# Reshaping a minibinder against a truncated hemoglobin

A tyrosine stood out in the target site, offering a polar hydroxyl group among largely hydrophobic helices. It belonged to a group 1 truncated hemoglobin from Actinomycetes, here paired with a minibinder of 70 residues. All structures and shifts in binding described below were computed, and none was measured.

Target sequence: MDPTLYDALGGREAIGAAVDGLYGRLLTDPETGPVFEGIDMPRLRNHMISFLAAALGSDLVYAGRDMGDAHAGLHITDRMFDRTAAHLEAVLAQLSVPEALVERVLITIAPLRAAIVHGNALV

Starting binder: SSEEVREIMMRALDLLDELARQGKSLEEIFEAAREFIERAAEREGLSEEDRRRLALFYITQVLVAALAPQ

The predicted pose of the binder on its target:
């Protein structure tokens, strides 16, 4: 069983810091900032902390979905995924997460690209 | 519009939270959230730019969930 960011940093408070950092970076990035303009950040933060606490014991499974129109609805691209993942990586570095653990997080999220983006680069 | 996008995001957060309280798996939660967001974007006739905003929001939620232990 590999250690996670949650385990390495002491639970809910560490996750909160990562969430705060991630949204801070997304807000200042010209490509992503408008997405979150006007969002109730305290509510978003509390939701994410509670969500992660409730999700303990669940597996994040690669879920290829081939239901036609669903892929066209959001136009998710590799660029969007990569930009968000880069922000997450930067936040973990800012929090002094050991480089080996950061690498494990990135390995964990890599399969999600296929599930989320899968052939949607047309947009 | 920005207001429509924000409303969809907030409702998606409520859905995520409700499904998590029901004990759903992360796969089930994010499948439902994606479907909700995609149907809402289609129903409102959102622009390509607004759809990109929802996509970035969705990706963000998935990546934060990936911080959870397995």
């Amino acid at each position: 069983m590999d250690p996670t960011l949650y385990d390495a940093l002491g639970g809910r408070e560490a996750i909160g810091a990562a969430v705060d950092g991630l949204y801070g970076r997304l807000l200042t990035d010209p490509e992503t900032g408008p997405v979150f303009e006007g969002i109730d950040m305290p509510r978003l933060r509390n939701h994410m902390i509670s969500f992660l606490a409730a999700a303990l014991g669940s597996d994040l499974v690669y879920a290829g979905r081939d239901m036609g129109d669903a892929h066209a609805g959001l136009h998710i691209t590799d660029r969007m995924f990569d930009r968000t993942a880069a922000h997450l990586e930067a936040v973990l570095a800012q929090l002094s997460v050991p480089e080996a653990l950061v690498e494990r997080v990135l390995i964990t999220i890599a399969p999600l690209r296929a599930a989320i983006v899968h052939g949607n680069a047309l947009v | 519009s920005s207001e429509e996008v924000r409303e969809i995001m907030m409702r998606a957060l409520d859905l995520l939270d409700e499904l998590a309280r029901q004990g759903k798996s992360l796969e089930e939660i994010f499948e439902a959230a994606r479907e909700f967001i995609e149907r809402a974007a289609e129903r409102e006739g959102l622009s390509e730019e607004d759809r990109r905003r929802l996509a970035l929001f969705y990706i963000t939620q998935v990546l934060v969930a990936a911080l959870a232990p397995q």

The binder had three helices. Helix 1 ran along target Ile39, Arg43 and His47, and helix 2 reached from target Phe51 to Leu74. Helix 3 met a broad hydrophobic surface, where binder Gln61 hydrogen-bonded to that tyrosine, target Tyr23. Each round made changes to the best binder so far, called the incumbent.

## Round 1

Glu27→Gly + Ile59→Val was predicted to leave binding about unchanged, so the starting design stayed. In helix 2, Glu27 had no steady partner, and glycine only grazed a target loop. In helix 3, valine, one carbon smaller than isoleucine, kept target Ile76 and Thr84 but released Met80 and Phe81. Binder Ala55 picked up target Met80, perhaps compensating.

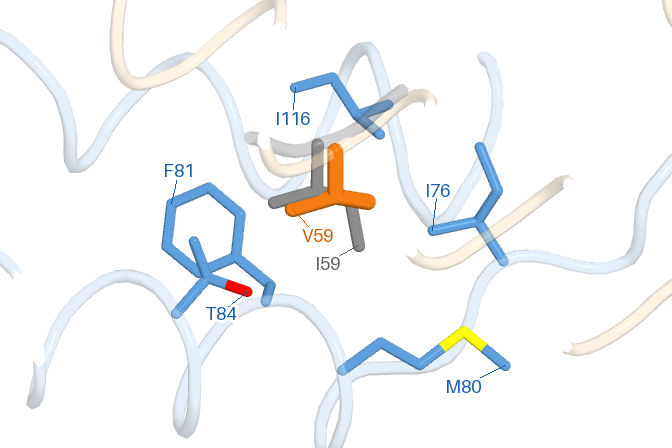
Ile59→Val, with the old side chain gray, the new one orange, and target residues including Ile76, Met80 and Phe81 blue. Here and below, any dashes link polar atoms that lie close in one sampled model; the description keeps to bonds found in a majority of the models.

## Round 2

The Glu31→Asp + Val64→Leu + Pro69→Ser variant had higher predicted affinity and became the incumbent. In helix 3, Val64 had touched target Met48 and Leu52, whereas the longer leucine reached Val19, Leu22, Tyr23 and Met48. That fuller packing was a plausible cause, since binder position 31 made no steady contact and Ser69, in the tail, gave up proline's contacts with target Tyr6 and Leu56.

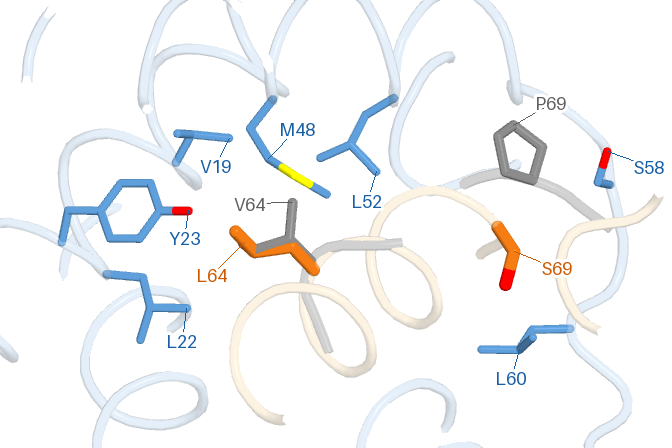
Val64→Leu and Pro69→Ser with target Val19, Leu22, Tyr23, Met48, Ser58 and Leu60.

## Round 3

With Ile37→Val + Ile59→Gln + Leu63→Phe + Leu64→Val, modelled engagement was greatly reduced, and the changes were dropped. Val37 nearly let go of target Leu74, and Val64 surrendered the packing just gained. Gln59 hydrogen-bonded to target Thr84 but put a polar amide against Ile76 and Phe81. Phe63 added target Leu112 and Ile116, a reminder that extra contacts need not mean a better fit.

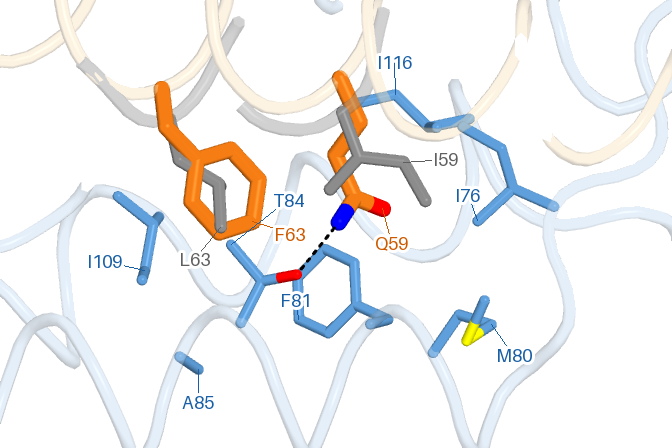
Leu63→Phe and Ile59→Gln among target Ile76, Phe81, Thr84 and Ile109.

## Round 4

The interaction made by Glu27→Gly + Leu63→Ile + Gln70→Asn gained predicted strength, giving a new incumbent. In helix 3, the differently branched Ile63 kept leucine's partners and added target Leu88. Terminal Asn70 preserved hydrogen bonds to target Leu5 and Thr108 and added one to Arg104. Either could have helped, while Gly27 lost contacts with target Tyr62 and Ala63.

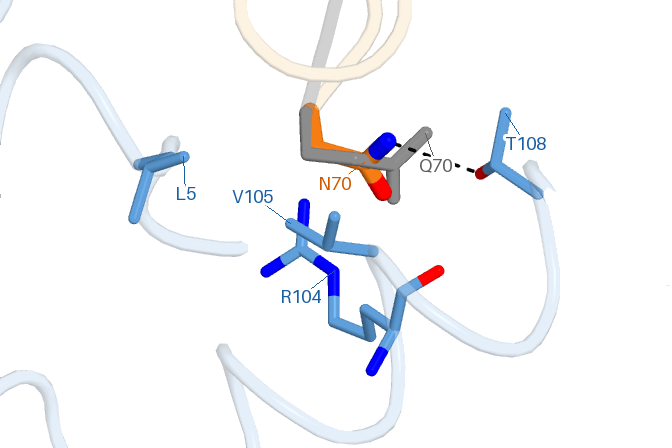
Gln70→Asn beside target Leu5, Arg104, Val105 and Thr108.

## Round 5

Leu26→Ala + Arg51→Glu + Arg52→Lys sharply weakened predicted binding and was discarded. In helix 2, the smaller Ala26 still met target Phe51 and Leu60 but lost Ser58. In helix 3, Arg51 had hydrogen-bonded to the backbone of target Ala72 and Gly73. Glutamate cannot donate such bonds, which may explain part of the loss. Lys52 kept arginine's contact with target Met80.

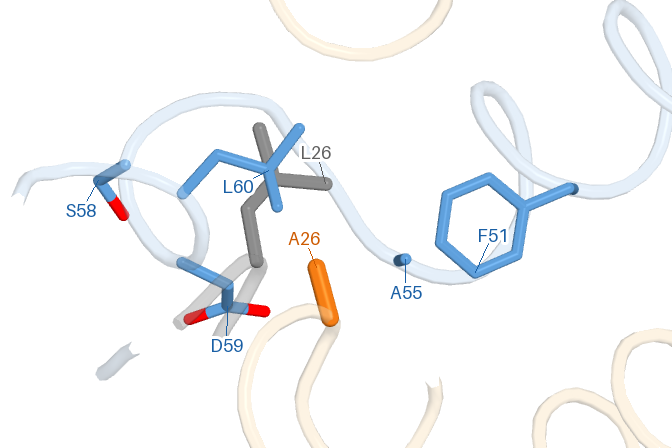
Leu26→Ala near target Phe51, Ser58 and Leu60.

## Round 6

For Leu56→Pro + Ala66→Ser, computed affinity was far lower, and the incumbent stood. Pro56 traded target Val35 for Met80, while the more polar Ser66 lost alanine's packing against target Thr108 and Ile109. Proline lacks the backbone hydrogen that a helix needs, so it may have distorted helix 3. Consistent with this, nearby binder Arg53 lost hydrogen bonds to target Val35 and Glu37.

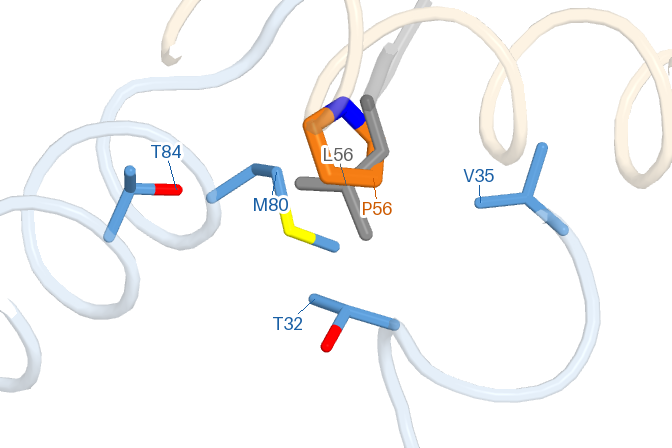
Leu56→Pro with target Thr32, Val35 and Met80.

## Round 7

Asp14→Glu + Asp17→Glu + Ile59→Val improved modelled engagement and was carried forward. In helix 1, Asp14 had only brushed target Arg43, but Glu14 formed a salt bridge with it. Glu17 added a hydrogen bond to target His47 and reached Ser50 and Phe51. Val59 lost target Thr84 and had appeared in a neutral pair earlier, so the longer reach of the acids seemed the likelier benefit.

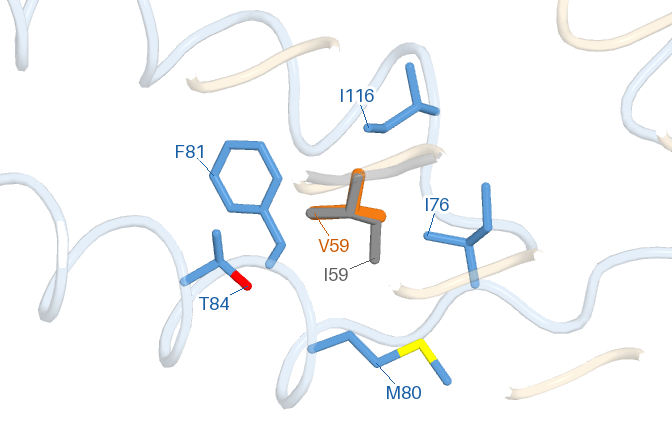
Ile59→Val among target Ile76, Met80, Phe81 and Thr84.

## Round 8

The Met10→Glu + Leu13→Arg + Arg53→Ile variant lost much of its predicted binding strength and was set aside. It could not be placed reliably on the target, so its contacts were unknown. Previously, Met10 and Leu13 had both rested on target Leu44, and Arg53 had bonded to the backbone of target Val35 and Glu37. Charging a hydrophobic face of helix 1 while removing those bonds may have been too disruptive.

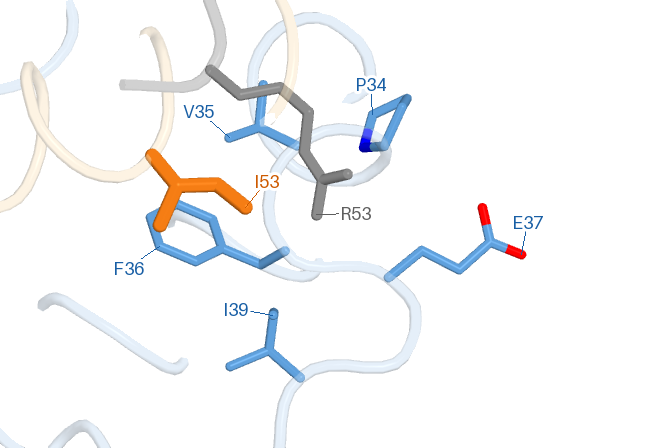
Arg53→Ile with target Pro34, Val35 and Glu37.

## Round 9

Arg34→Pro + Ala68→Leu + Ser69→Thr weakened predicted binding, leaving the incumbent in place. Pro34 found target Ala70, His71 and Leu74, but gave up a hydrogen bond to Ile116 and probably strained helix 2. The bulkier Leu68 lost alanine's contact with target Leu56 and its backbone bond to Gly57. Binder position 69 remained peripheral.

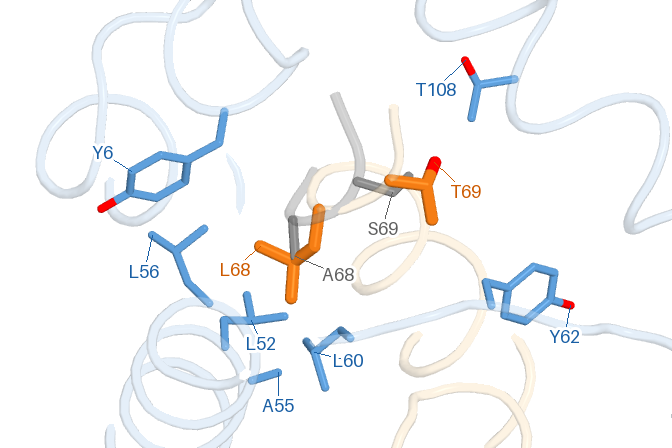
Ala68→Leu and Ser69→Thr near target Leu52, Ala55, Leu56 and Thr108.

## Round 10

The expected affinity of Met9→Arg + Ala55→Met + Gln61→Phe was far below the incumbent's, and none of it was kept. No dependable model of the complex emerged. Met9 had lain against target Ile39, Ala55 against target Leu74, Ile76 and Met80, and Gln61 had bonded to target Tyr23. A misplaced charge, crowding and a lost hydrogen bond were all possible causes.

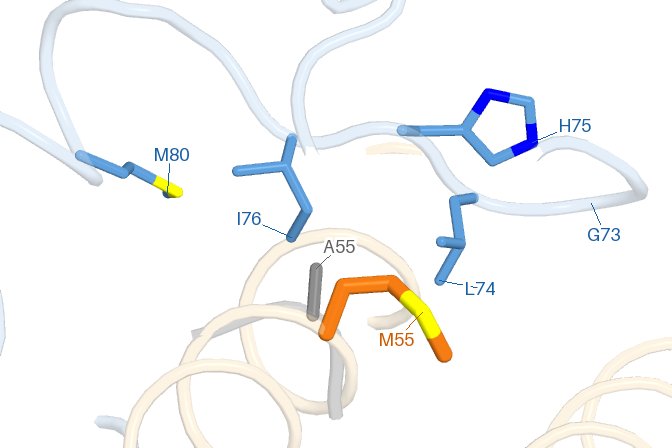
Ala55→Met with target Leu74, Ile76 and Met80.

## Round 11

With Leu16→Met + Thr60→Val, computed engagement improved, and both changes were adopted. Met16 in helix 1 kept leucine's contact with target Phe51. In helix 3, valine replaced threonine's hydroxyl with a methyl group, retaining target Tyr23 and Leu26 and adding Phe36 and Thr84. This plausibly suited the mostly nonpolar pocket, although neither change was tested alone.

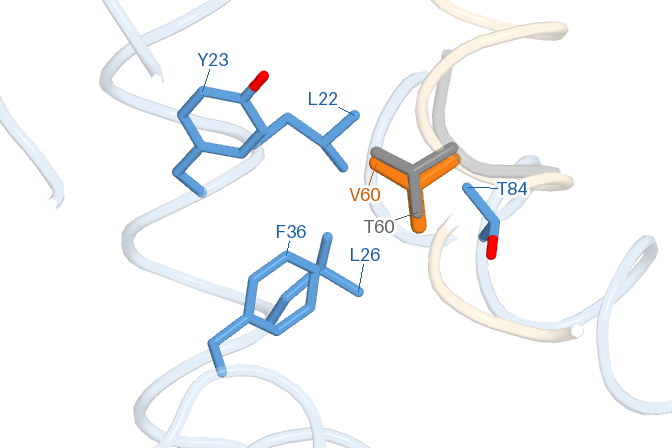
Thr60→Val among target Tyr23, Leu26, Phe36 and Thr84.

## Round 12

The interaction made by Ala20→Gly + Tyr58→Trp + Ala65→Gly kept roughly the same predicted strength, so the incumbent remained. The larger ring of Trp58 found only tyrosine's partners, target Ile76 and Ile116. Both glycines removed methyl groups that had rested on target Phe51, with no evident net cost.

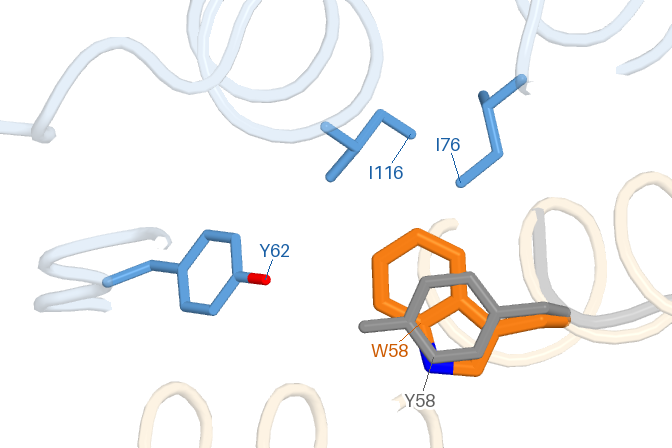
Tyr58→Trp beside target Tyr62, Ile76 and Ile116.

## Round 13

Leu13→Tyr + Glu17→Gln + Glu38→Thr greatly weakened modelled binding and was rejected. Tyr13 kept leucine's partners and added a hydrogen bond to target Tyr23. Gln17 still bonded to target His47, and Thr38 still met target Gly73. However, binder Glu14 lost its links to target Arg43 and His47, suggesting that the large ring next door had shifted helix 1.

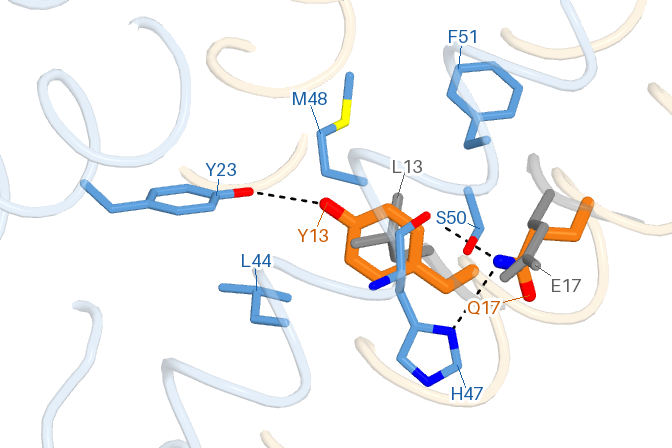
Leu13→Tyr and Glu17→Gln with target Tyr23, Leu44, His47 and Phe51.

## Round 14

The Leu13→Ala + Arg21→Pro + Arg53→Lys + Ala65→Gly variant showed higher computed affinity and took over as incumbent. Local contacts did not explain this. Ala13 withdrew from target Leu44, His47 and Met48, Lys53 lost hydrogen bonds to target Pro34 and Val35, and Gly65 loosened from target Phe51. Pro21, in a loop, stayed marginal. Elsewhere, binder Leu26 and Gly27 gained backbone bonds to target Asp59 and Val61, so the binder may have settled differently.

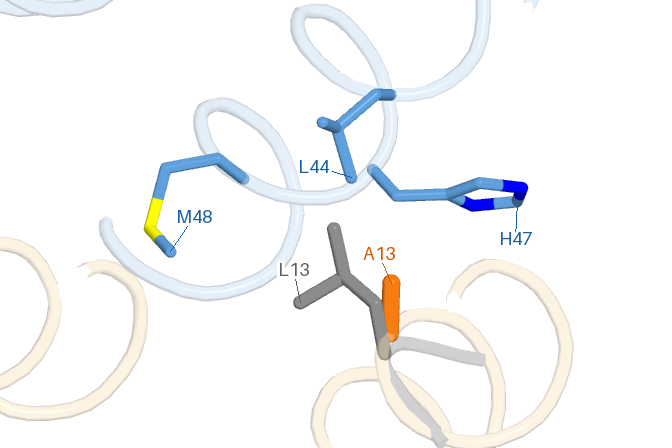
Leu13→Ala beside target Leu44, His47 and Met48.

## Round 15

Glu38→Tyr + Glu42→Thr + Val62→Ala gave comparable predicted engagement and was not retained. In helix 2, Tyr38 kept target Gly73 but lost a salt bridge to Arg65 and a hydrogen bond to Leu74, while binder position 42 hardly participated. Ala62 retreated from target Leu112 and Ile116. Binder Arg34 no longer sat near target Arg65, and relief of that repulsion may have offset the losses.

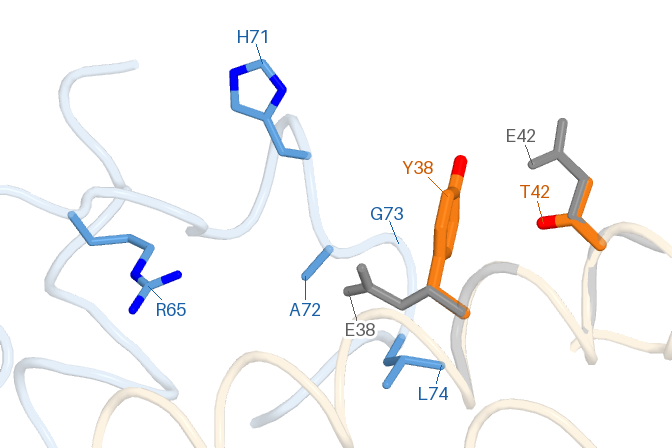
Glu38→Tyr and Glu42→Thr near target Arg65, Ala72, Gly73 and Leu74.

## Round 16

The Phe30→Gly + Val60→Asn variant roughly matched the incumbent's modelled binding strength and did not replace it. Gly30 lost the ring's contact with target Leu60. Polar Asn60 only skimmed the pocket that valine had occupied, and binder Gln61 lost its bond to target Tyr23. The contacts did not reveal why this cost so little.

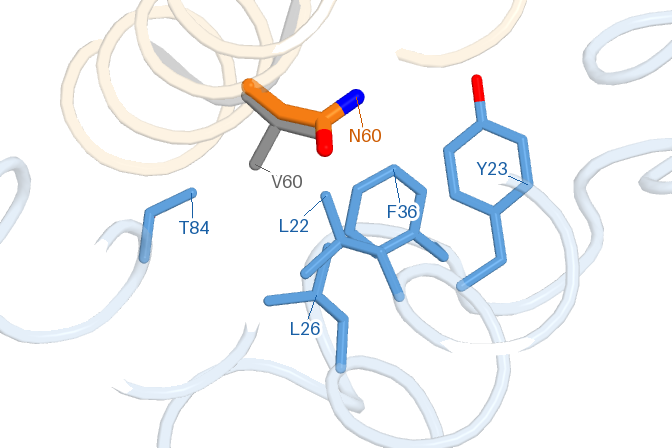
Val60→Asn among target Leu22, Tyr23, Leu26 and Thr84.

## Round 17

Met10→Gln + Glu38→Trp + Ala55→Val severely weakened predicted binding, and the incumbent held. The variant had no trustworthy bound position. Met10 had packed against target Arg43 and Leu44, Glu38 had paired with target Arg65, and Ala55 had sat against target Ile76 and Met80. As in round 10, enlarging binder residue 55 accompanied a collapse, suggesting little spare room there.

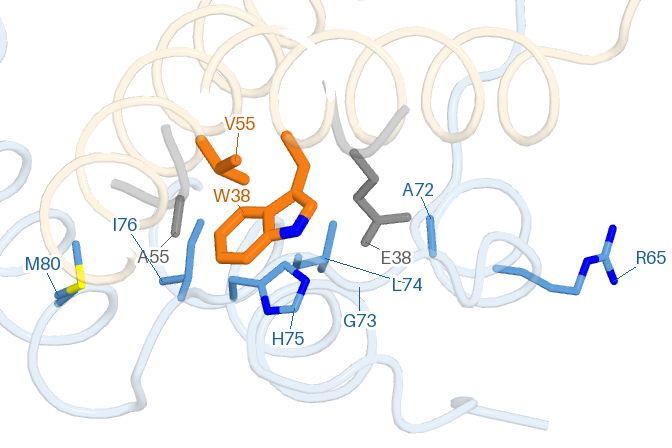
Glu38→Trp and Ala55→Val with target Arg65, Leu74, Ile76 and Met80.

## Round 18

For Leu54→Met + Leu67→Trp, expected affinity was lower, and the pair was dropped. Both lay in helix 3, where residue 54 only grazed target Leu74 either way. Trp67 reached target Leu5, Ala18, Leu88 and Val105, but lost leucine's packing on Ile15 and backbone bond to Tyr6. Its bulk may have displaced the end of the helix.

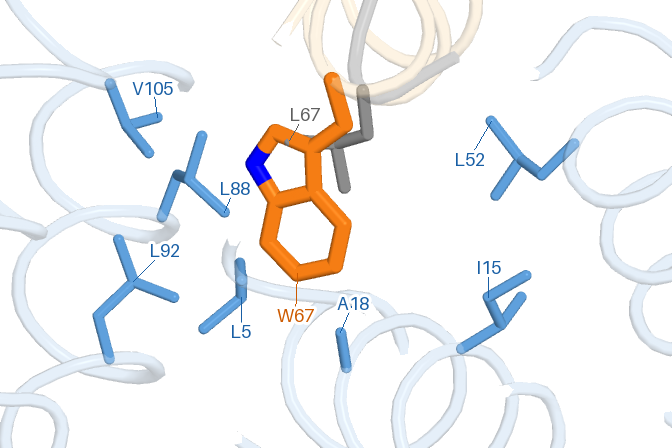
Leu67→Trp among target Leu5, Ile15, Ala18, Leu88 and Val105.

## The best design

The incumbent from round 14 finished best, with far better predicted binding than the start. It combined the changes from rounds 2, 4, 7, 11 and 14.

Final binder: SSEEVREIMMRAAELMEELAPQGKSLGEIFDAAREFIERAAEREGLSEEDRRKLALFYVVQVILGALASN

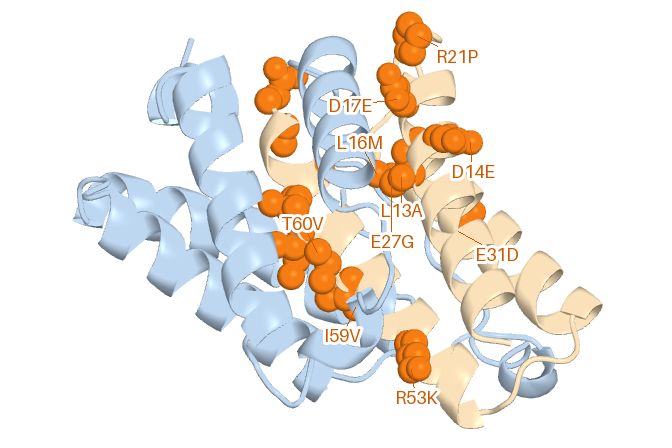
The final complex, with the target pale blue, the binder pale orange, and side chains that differ from the start as orange spheres.

## What this target wanted

The predictions favored a helix 3 carrying medium-sized aliphatic side chains: Val59 and Ile63 against target Phe81, Leu64 against target Val19 and Leu22, and Leu67 against target Ile15. Binder Val60 and Gln61 met target Tyr23, although neither valine's packing nor glutamine's hydrogen bond appeared indispensable.

Around that core, they favored long acids at binder positions 14 and 17, facing target Arg43 and His47, and hydrophobic residues at binder positions 10, 16 and 26, covering target Leu44 and Phe51. The best design also kept a hydrogen-bond donor, Arg51, aimed at the target's backbone, and small alanines at binder positions 13, 55 and 68.

Because changes always came in groups, the warnings remained inferences. In the binder, the predictions argued against proline within helices, polar replacements for Met10, arginine or tyrosine at 13, glutamine at 59, and added bulk at 55, 67 or 68.